The surface to be covered on this bacterial decarboxylase centers on a helix rich in small and nonpolar side chains, with a strand on one side and loops on the other. A 66-residue minibinder lays a four-stranded sheet across it.

Target sequence: MADYPLRAEAIKSELKRAGIRFVVALPDRVTSHHLLKGLLADPDYHVVQVCKEDEGVSICSGLYAAGHKSVFMMQYTGFLDSINAIRGVGVEGRFPVCMIVGLLGKEADVAPTKSNKFGVKIIEPILDVMGIEHLLIERDADTEQIAPAIEKTFKNSFPTAILIGREPR

Starting binder sequence: RDVEIITVSKDQEPEVIKALKDEGFSPVKSGHEKVKVFKYDSDGYTIYAIIHDHGDYLEIQIIVIS

Backbone model:
Amino acid sequence: MADYPLRAEAIKSELKRAGIRFVVALPDRVTSHHLLKGLLADPDYHVVQVCKEDEGVSICSGLYAAGHKSVFMMQYTGFLDSINAIRGVGVEGRFPVCMIVGLLGKEADVAPTKSNKFGVKIIEPILDVMGIEHLLIERDADTEQIAPAIEKTFKNSFPTAILIGREPR
Amino acid sequence: RDVEIITVSKDQEPEVIKALKDEGFSPVKSGHEKVKVFKYDSDGYTIYAIIHDHGDYLEIQIIVIS
Repeated sequence: MADYPLRAEAIKSELKRAGIRFVVALPDRVTSHHLLKGLLADPDYHVVQVCKEDEGVSICSGLYAAGHKSVFMMQYTGFLDSINAIRGVGVEGRFPVCMIVGLLGKEADVAPTKSNKFGVKIIEPILDVMGIEHLLIERDADTEQIAPAIEKTFKNSFPTAILIGREPR
Repeated sequence: RDVEIITVSKDQEPEVIKALKDEGFSPVKSGHEKVKVFKYDSDGYTIYAIIHDHGDYLEIQIIVIS
């Protein structure tokens, strides 16, 4: 295996461990194209493609009502675009919207709040104000936290954000 | 497209449900009191029609799983 710190396969393995069969995504604004490619090739997964992130939040709630656990795979810009939907559906509505959020352009091994990229710098503070629990995944050793975070999302019926601090490969 | 979202007035709900049933959709158990779920199964694909009640209007999600 390559020495790259964060493998897309490590994240995919955690989705399987958490029992996820549905992944909501905008193909052009996904957390990881390597992860998307692996999911699209795997018949155990359904990738539900949406056109707007706020609609993706609503689709997650519909899939949940239909008996399917899903995760919403996005970039931080999509999170910013969907704050009002996350507030209404997730925070106030208590639908378990589990988000996997890429921090595209964050400096390696720099805390998100210390990034020179403004859009990255503000993500955790916004999540804190919204009362949404979050965790940072920077390397393979961090990924074991993913399945438990997904499980907690559905147990508590409340959103969670899994932040991906470097591009998975 | 895997997804379509349609908005209709709340008072059209009986007509929407009738249309879904006429097209072969069956109601299934919903995990939320304000959401009604309908399912259509065919060889090789499933379609969900999911009705979210927002009070004054309905949001209808059509999700194709293949």

The binder's first strand lies by target Glu55 and Ile59, its fourth runs past target Ser58 and Leu63, and its middle strands cover target Gly62, Ala65 and Ala66. All structures and outcomes here are computed from models of the interface, and none is measured. Each variant edits the best binder so far, called the baseline, and is set aside unless it improves on it.

The Ile5His edit seems to hurt predicted binding badly. In the first strand, Ile5 rests against target Glu55 and Ile59, but with histidine the model cannot place the binder reliably. A polar ring is probably a poor substitute for a branched hydrocarbon here.

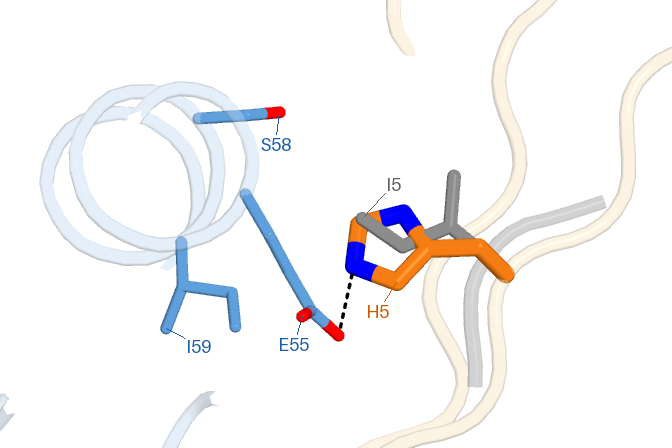
Ile5His beside target Glu55, Ser58 and Ile59, with the old side chain gray, the new one orange and target residues blue. These views use one predicted model apiece and draw its polar contacts as dashes; the description keeps to bonds found in a majority of the models.

With Lys29Ser, Glu59Lys and Ser66Arg together, predicted affinity goes sharply down. Binder loop positions 29 and 66 only graze the target before and after. In the fourth strand, Glu59 accepts a hydrogen bond from target Ser58, which lysine merely brushes. That loss is a plausible cause, though the edits are not separated.

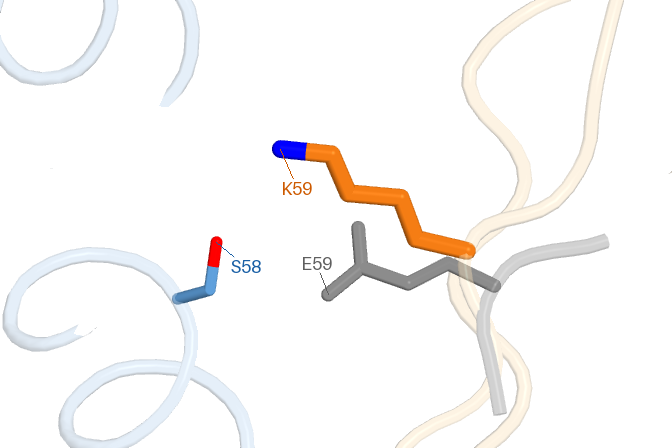
Glu59Lys with target Ser58.

Predicted binding with Val37Ile worsens greatly. Val37, in the second strand, sits against target Ala65 and Ala66, and isoleucine leaves the docking uncertain. The fit against these alanines may be too close to admit another carbon.

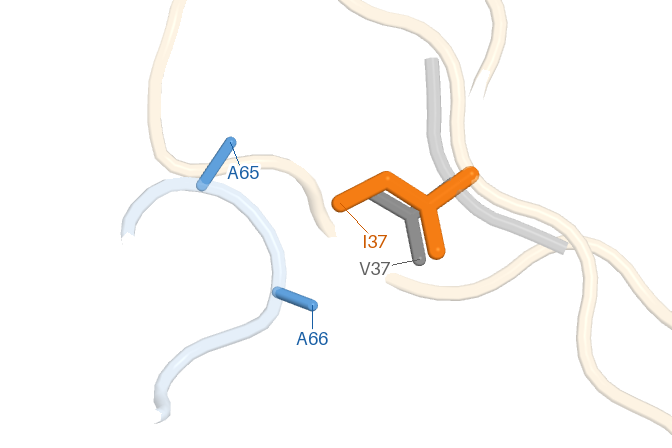
Val37Ile with target Ala65 and Ala66.

Following Ser30Pro, His52Leu and Glu59Ile, computed affinity falls far below the baseline. Originally, the binder's loop residue Ser30 skims target Ala65, His52 in the third strand touches target Ser61, and Glu59 bonds to target Ser58. The variant yields no dependable complex, so we cannot tell whether the stiffer loop or either lost polar group matters most.

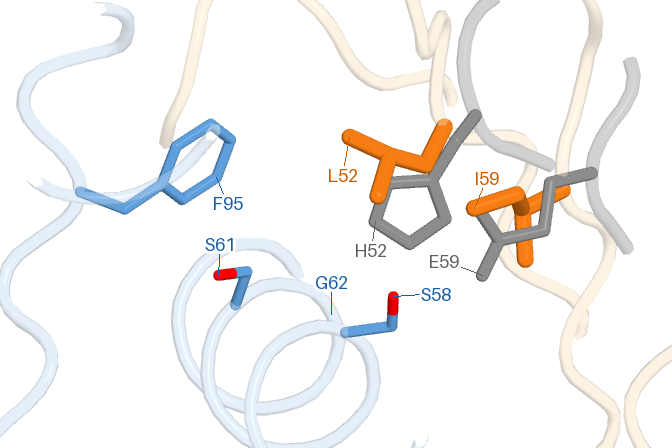
His52Leu and Glu59Ile with target Ser58, Ser61, Gly62 and Phe95.

The Ile5Val edit seems to do little to predicted binding. Valine keeps the contacts with target Glu55 and Ile59. Set beside histidine, it suggests that branched, nonpolar character matters more here than exact length.

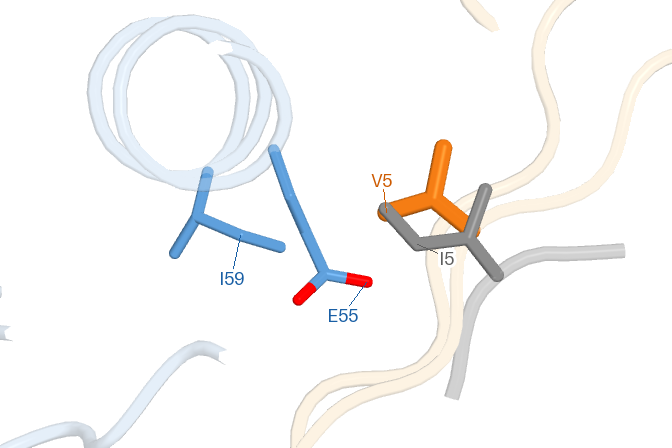
Ile5Val with target Glu55 and Ile59.

For Gly31Arg, predicted affinity goes up. This binder loop already makes a backbone-to-backbone hydrogen bond with target Ala65. Arginine preserves it, lies against target Tyr64, Ala65 and Gly67, and adds a hydrogen bond to the Gly67 backbone. The gain likely comes from supplying a side chain that offers both contact surface and hydrogen-bond donors. This variant becomes the baseline.

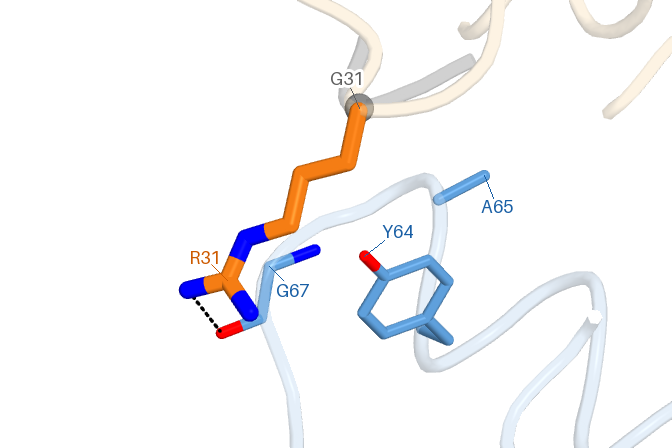
Gly31Arg with target Tyr64, Ala65 and Gly67.

Modelled binding with Glu59Ile, now made alone, worsens greatly. Isoleucine cannot hydrogen-bond to target Ser58 and finds no lasting contact of its own, while the binder's Ile5 also loses touch with target Ile59. The glutamate may help hold the sheet in position.

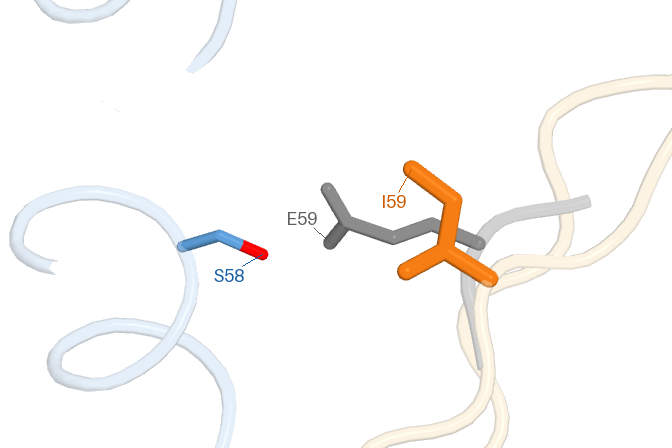
Glu59Ile with target Ser58.

After His54Arg, predicted affinity stays near the baseline. The loop histidine only grazes target Val89, and the longer arginine also brushes target Ser58, Ser61 and Phe95. Elsewhere, binder Asp2 gains a hydrogen bond to the target Gln49 backbone, and binder Val3 meets target Val50 and Glu55. Extra contacts do not necessarily make a better design.

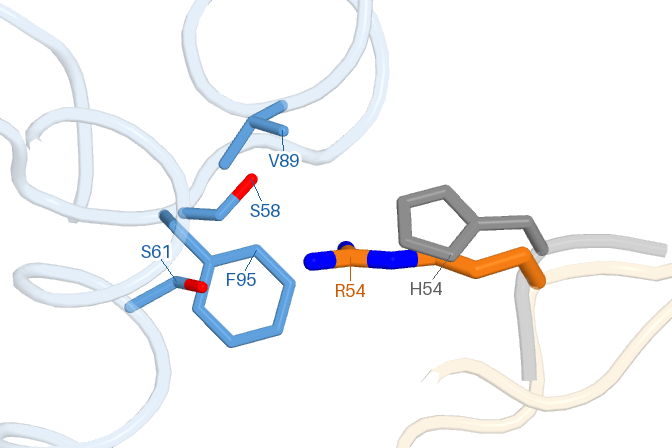
His54Arg with target Ser58, Ser61, Val89 and Phe95.

The Gln61Asn edit seems to hurt considerably in the model. From the fourth strand, Gln61 hydrogen-bonds to the backbone of target Ser58 and lies against Ser58 and Ile59. Asparagine retains only the contact with target Ile59. It has the same amide but is one carbon shorter, and apparently cannot reach.

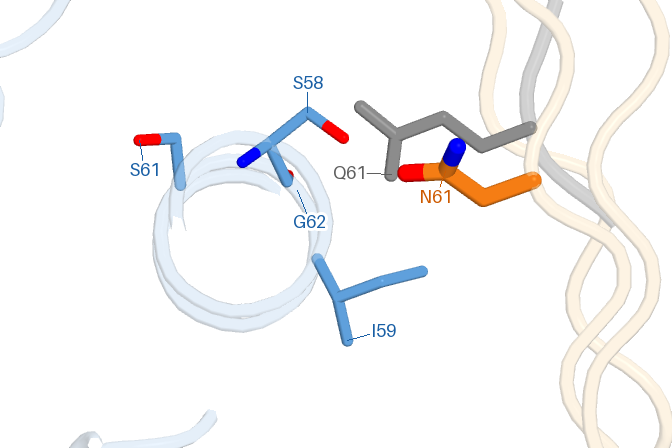
Gln61Asn with target Ser58, Ile59, Ser61 and Gly62.

Val3Thr, Ile5Arg and Glu59Gln together send predicted affinity steeply down. The binder's Val3 and Ile5 normally cover target Ile59, and its Glu59 bonds to target Ser58, but this variant has no trustworthy binding position. Making the first strand more polar could be responsible, as could removing the glutamate's charge.

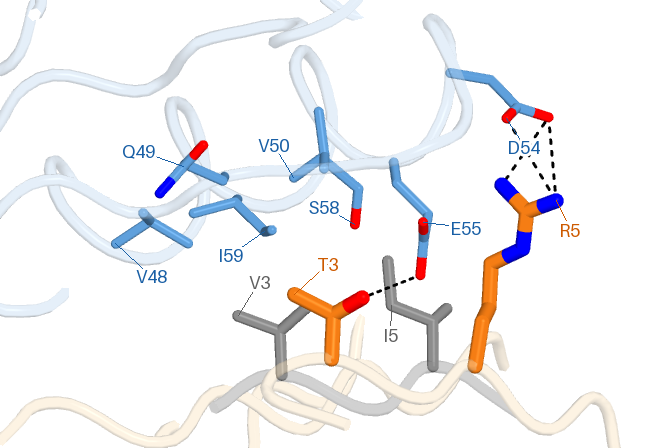
Val3Thr and Ile5Arg with target Val50, Asp54, Glu55 and Ile59.

Predicted binding with Ile63Glu worsens severely. This fourth-strand isoleucine nestles against target Ile59 and Leu63, and with glutamate the model settles on no reliable arrangement. Burying a carboxylate among hydrocarbons strips away its water and offers no polar partner, which probably explains the result.

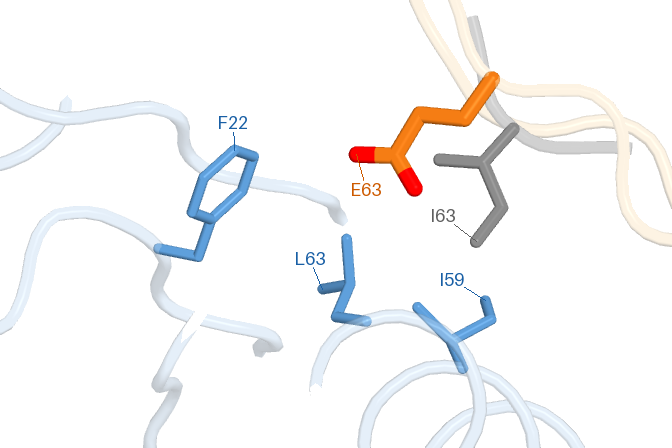
Ile63Glu with target Phe22, Ile59 and Leu63.

Following Gln61Phe, computed affinity decreases greatly. The ring touches target Ser58, Ile59 and Gly62 but cannot make glutamine's hydrogen bond to the Ser58 backbone. Binder His52 gains contact with target Val89, while binder Ile63 loses target Ile59. Asparagine and phenylalanine both forfeit the same bond, suggesting that the position needs a donor of the right length.

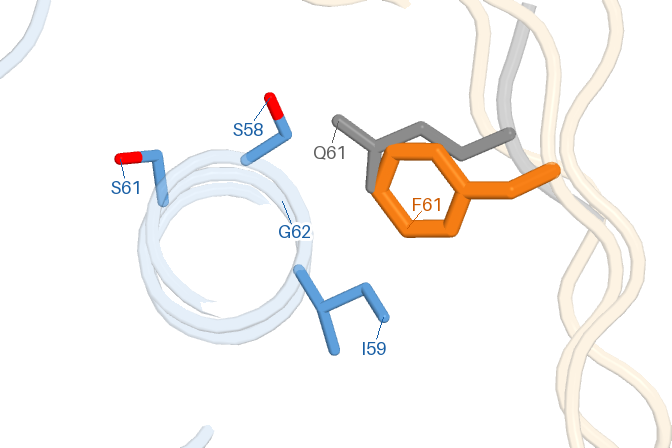
Gln61Phe with target Ser58, Ile59, Ser61 and Gly62.

The combination of Val3Trp, Ile5Arg and Ile50His seems to hurt predicted binding heavily. Tryptophan extends beyond target Ile59 to Val48, Val50 and Glu55, and hydrogen-bonds to the target Gln49 backbone. Arginine forms a salt bridge with target Asp54 but leaves target Ile59. In the third strand, histidine keeps isoleucine's contact with target Gly62 and adds a bond to its backbone. These gains do not explain the outcome; the cost may lie in replacing nonpolar side chains with polar ones that must shed water.

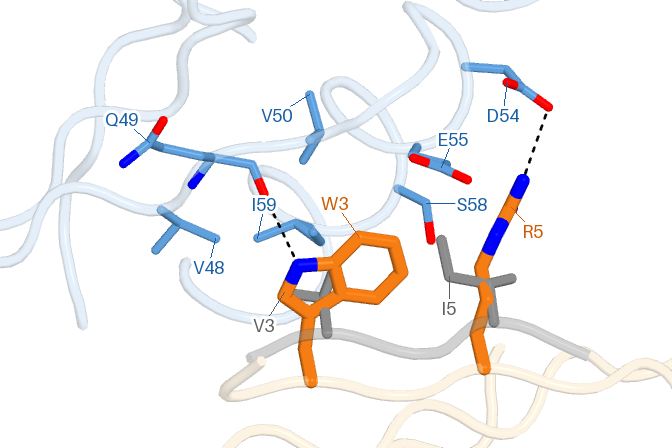
Val3Trp and Ile5Arg with target Val48, Gln49, Val50, Asp54, Glu55 and Ile59.

With Val37Thr, predicted affinity is far down. Threonine has nearly valine's shape, with a hydroxyl in place of a methyl. It keeps target Ala66 but loses Ala65, and the bond from binder Glu59 to target Ser58 also disappears. Together with the isoleucine variant, this suggests a site sensitive to both size and polarity.

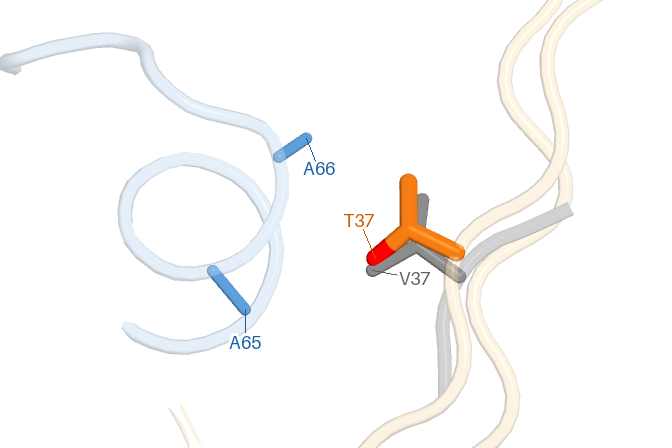
Val37Thr with target Ala65 and Ala66.

Modelled binding with His32Tyr worsens. In the baseline, this loop histidine touches target Phe95 and hydrogen-bonds to the target Gly93 backbone. Tyrosine contacts target Tyr64, Ala65 and Phe95 but gives up that bond. Next door, binder Arg31 gains a bond to the target Tyr64 backbone and stops resting against target Gly67, while binder Ile63 picks up target Val48. The added contacts apparently do not repay the losses.

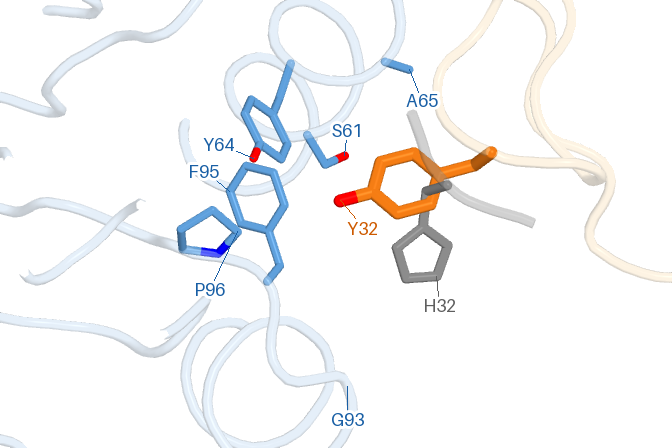
His32Tyr with target Tyr64, Ala65, Gly93 and Phe95.

After Arg31Ile, predicted affinity decreases relative to the baseline. Isoleucine still lies against target Tyr64 and Ala65, and the backbone bond to Ala65 survives, but all contact with target Gly67 goes. This loop seems better served by a side chain that can also donate a hydrogen bond.

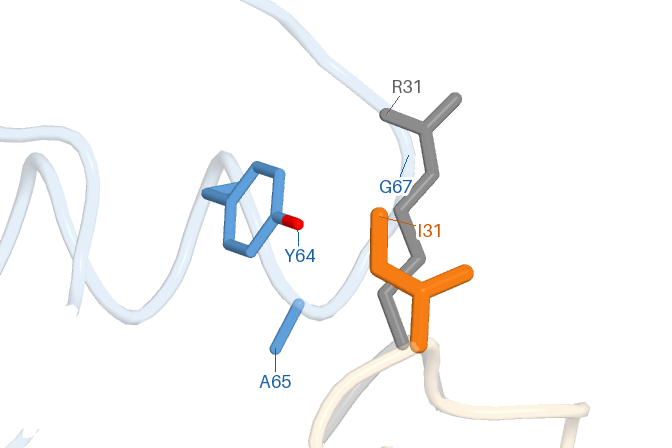
Arg31Ile with target Tyr64, Ala65 and Gly67.

The Ser9Asp edit seems to leave predicted binding about where it is. Neither residue at this loop position makes lasting contact with the target, so the added charge presumably faces solvent.

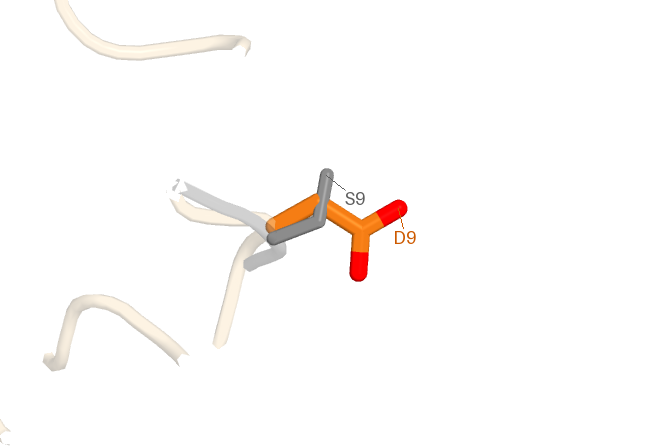
Ser9Asp, with no target residue near enough to be drawn.

For Tyr48Phe, computed affinity goes sharply down. Both rings, projecting from the third strand, lie against target Ala66 and His68, but only tyrosine hydrogen-bonds to His68. Since the edit removes just the hydroxyl, that bond is very likely important.

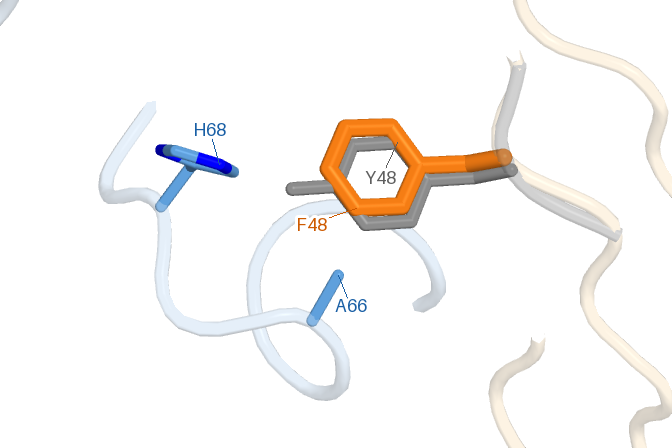
Tyr48Phe with target Ala66 and His68.

Predicted binding with Val3Ala, Arg31Asn and Val35Ala improves. Alanine at binder position 3 still touches target Ile59, whereas alanine at 35, in the second strand, only skims target Ala65 and Phe95, which valine contacts fully. Asparagine keeps the contacts with target Tyr64 and Ala65 and the backbone bond to Ala65, leaving target Gly67 to hydrogen-bond with the Tyr64 backbone. Binder Asp2 now touches target Val48 and bonds to the Gln49 backbone, and binder His32 gains target Tyr64. Smaller side chains may let the sheet settle more closely, but no single edit can be credited. This variant becomes the baseline.

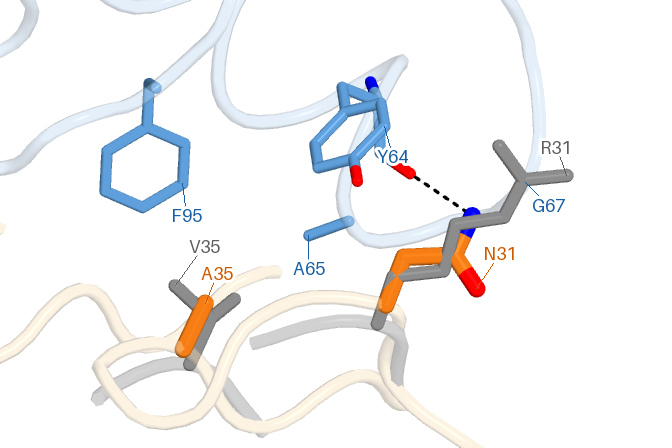
Arg31Asn and Val35Ala with target Tyr64, Ala65, Gly67 and Phe95.

That baseline is the best design overall. It differs from the start by Val3Ala, Gly31Asn and Val35Ala, is predicted to bind far better, and has a confidently modelled interface.

Final binder sequence: RDAEIITVSKDQEPEVIKALKDEGFSPVKSNHEKAKVFKYDSDGYTIYAIIHDHGDYLEIQIIVIS

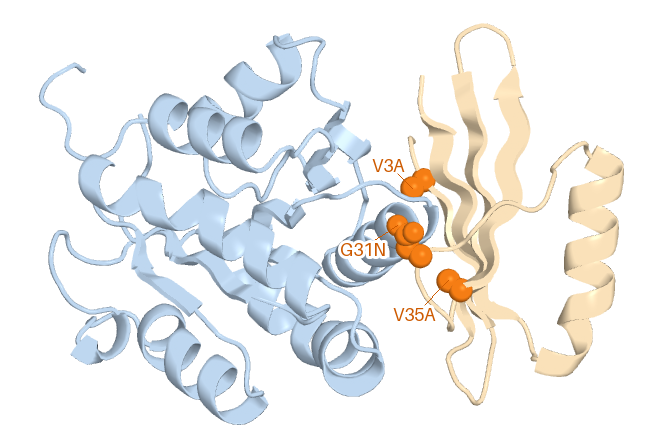
The final complex, with the target pale blue, the binder pale orange and side chains that differ from the start shown as orange spheres.

For this target, the predictions favor a closely fitted nonpolar center. On the binder, that means isoleucine or valine at 5 and isoleucine at 63 over target Ile59, and valine at 37 against target Ala65 and Ala66. Alanines at binder positions 3 and 35 suit the best design, though they are tested only in combination.

Around that center, the predictions favor precisely placed hydrogen bonds: binder Glu59 to target Ser58, binder Gln61 to the Ser58 backbone, binder Tyr48 to target His68, and binder His32 to the target Gly93 backbone. Binder position 31 does best with a donor, such as asparagine or arginine, that reaches the target backbone around Tyr64 to Gly67. The predictions argue against putting charge or polarity in the nonpolar center, enlarging Val37, or trading these hydrogen bonds for more nonpolar contact.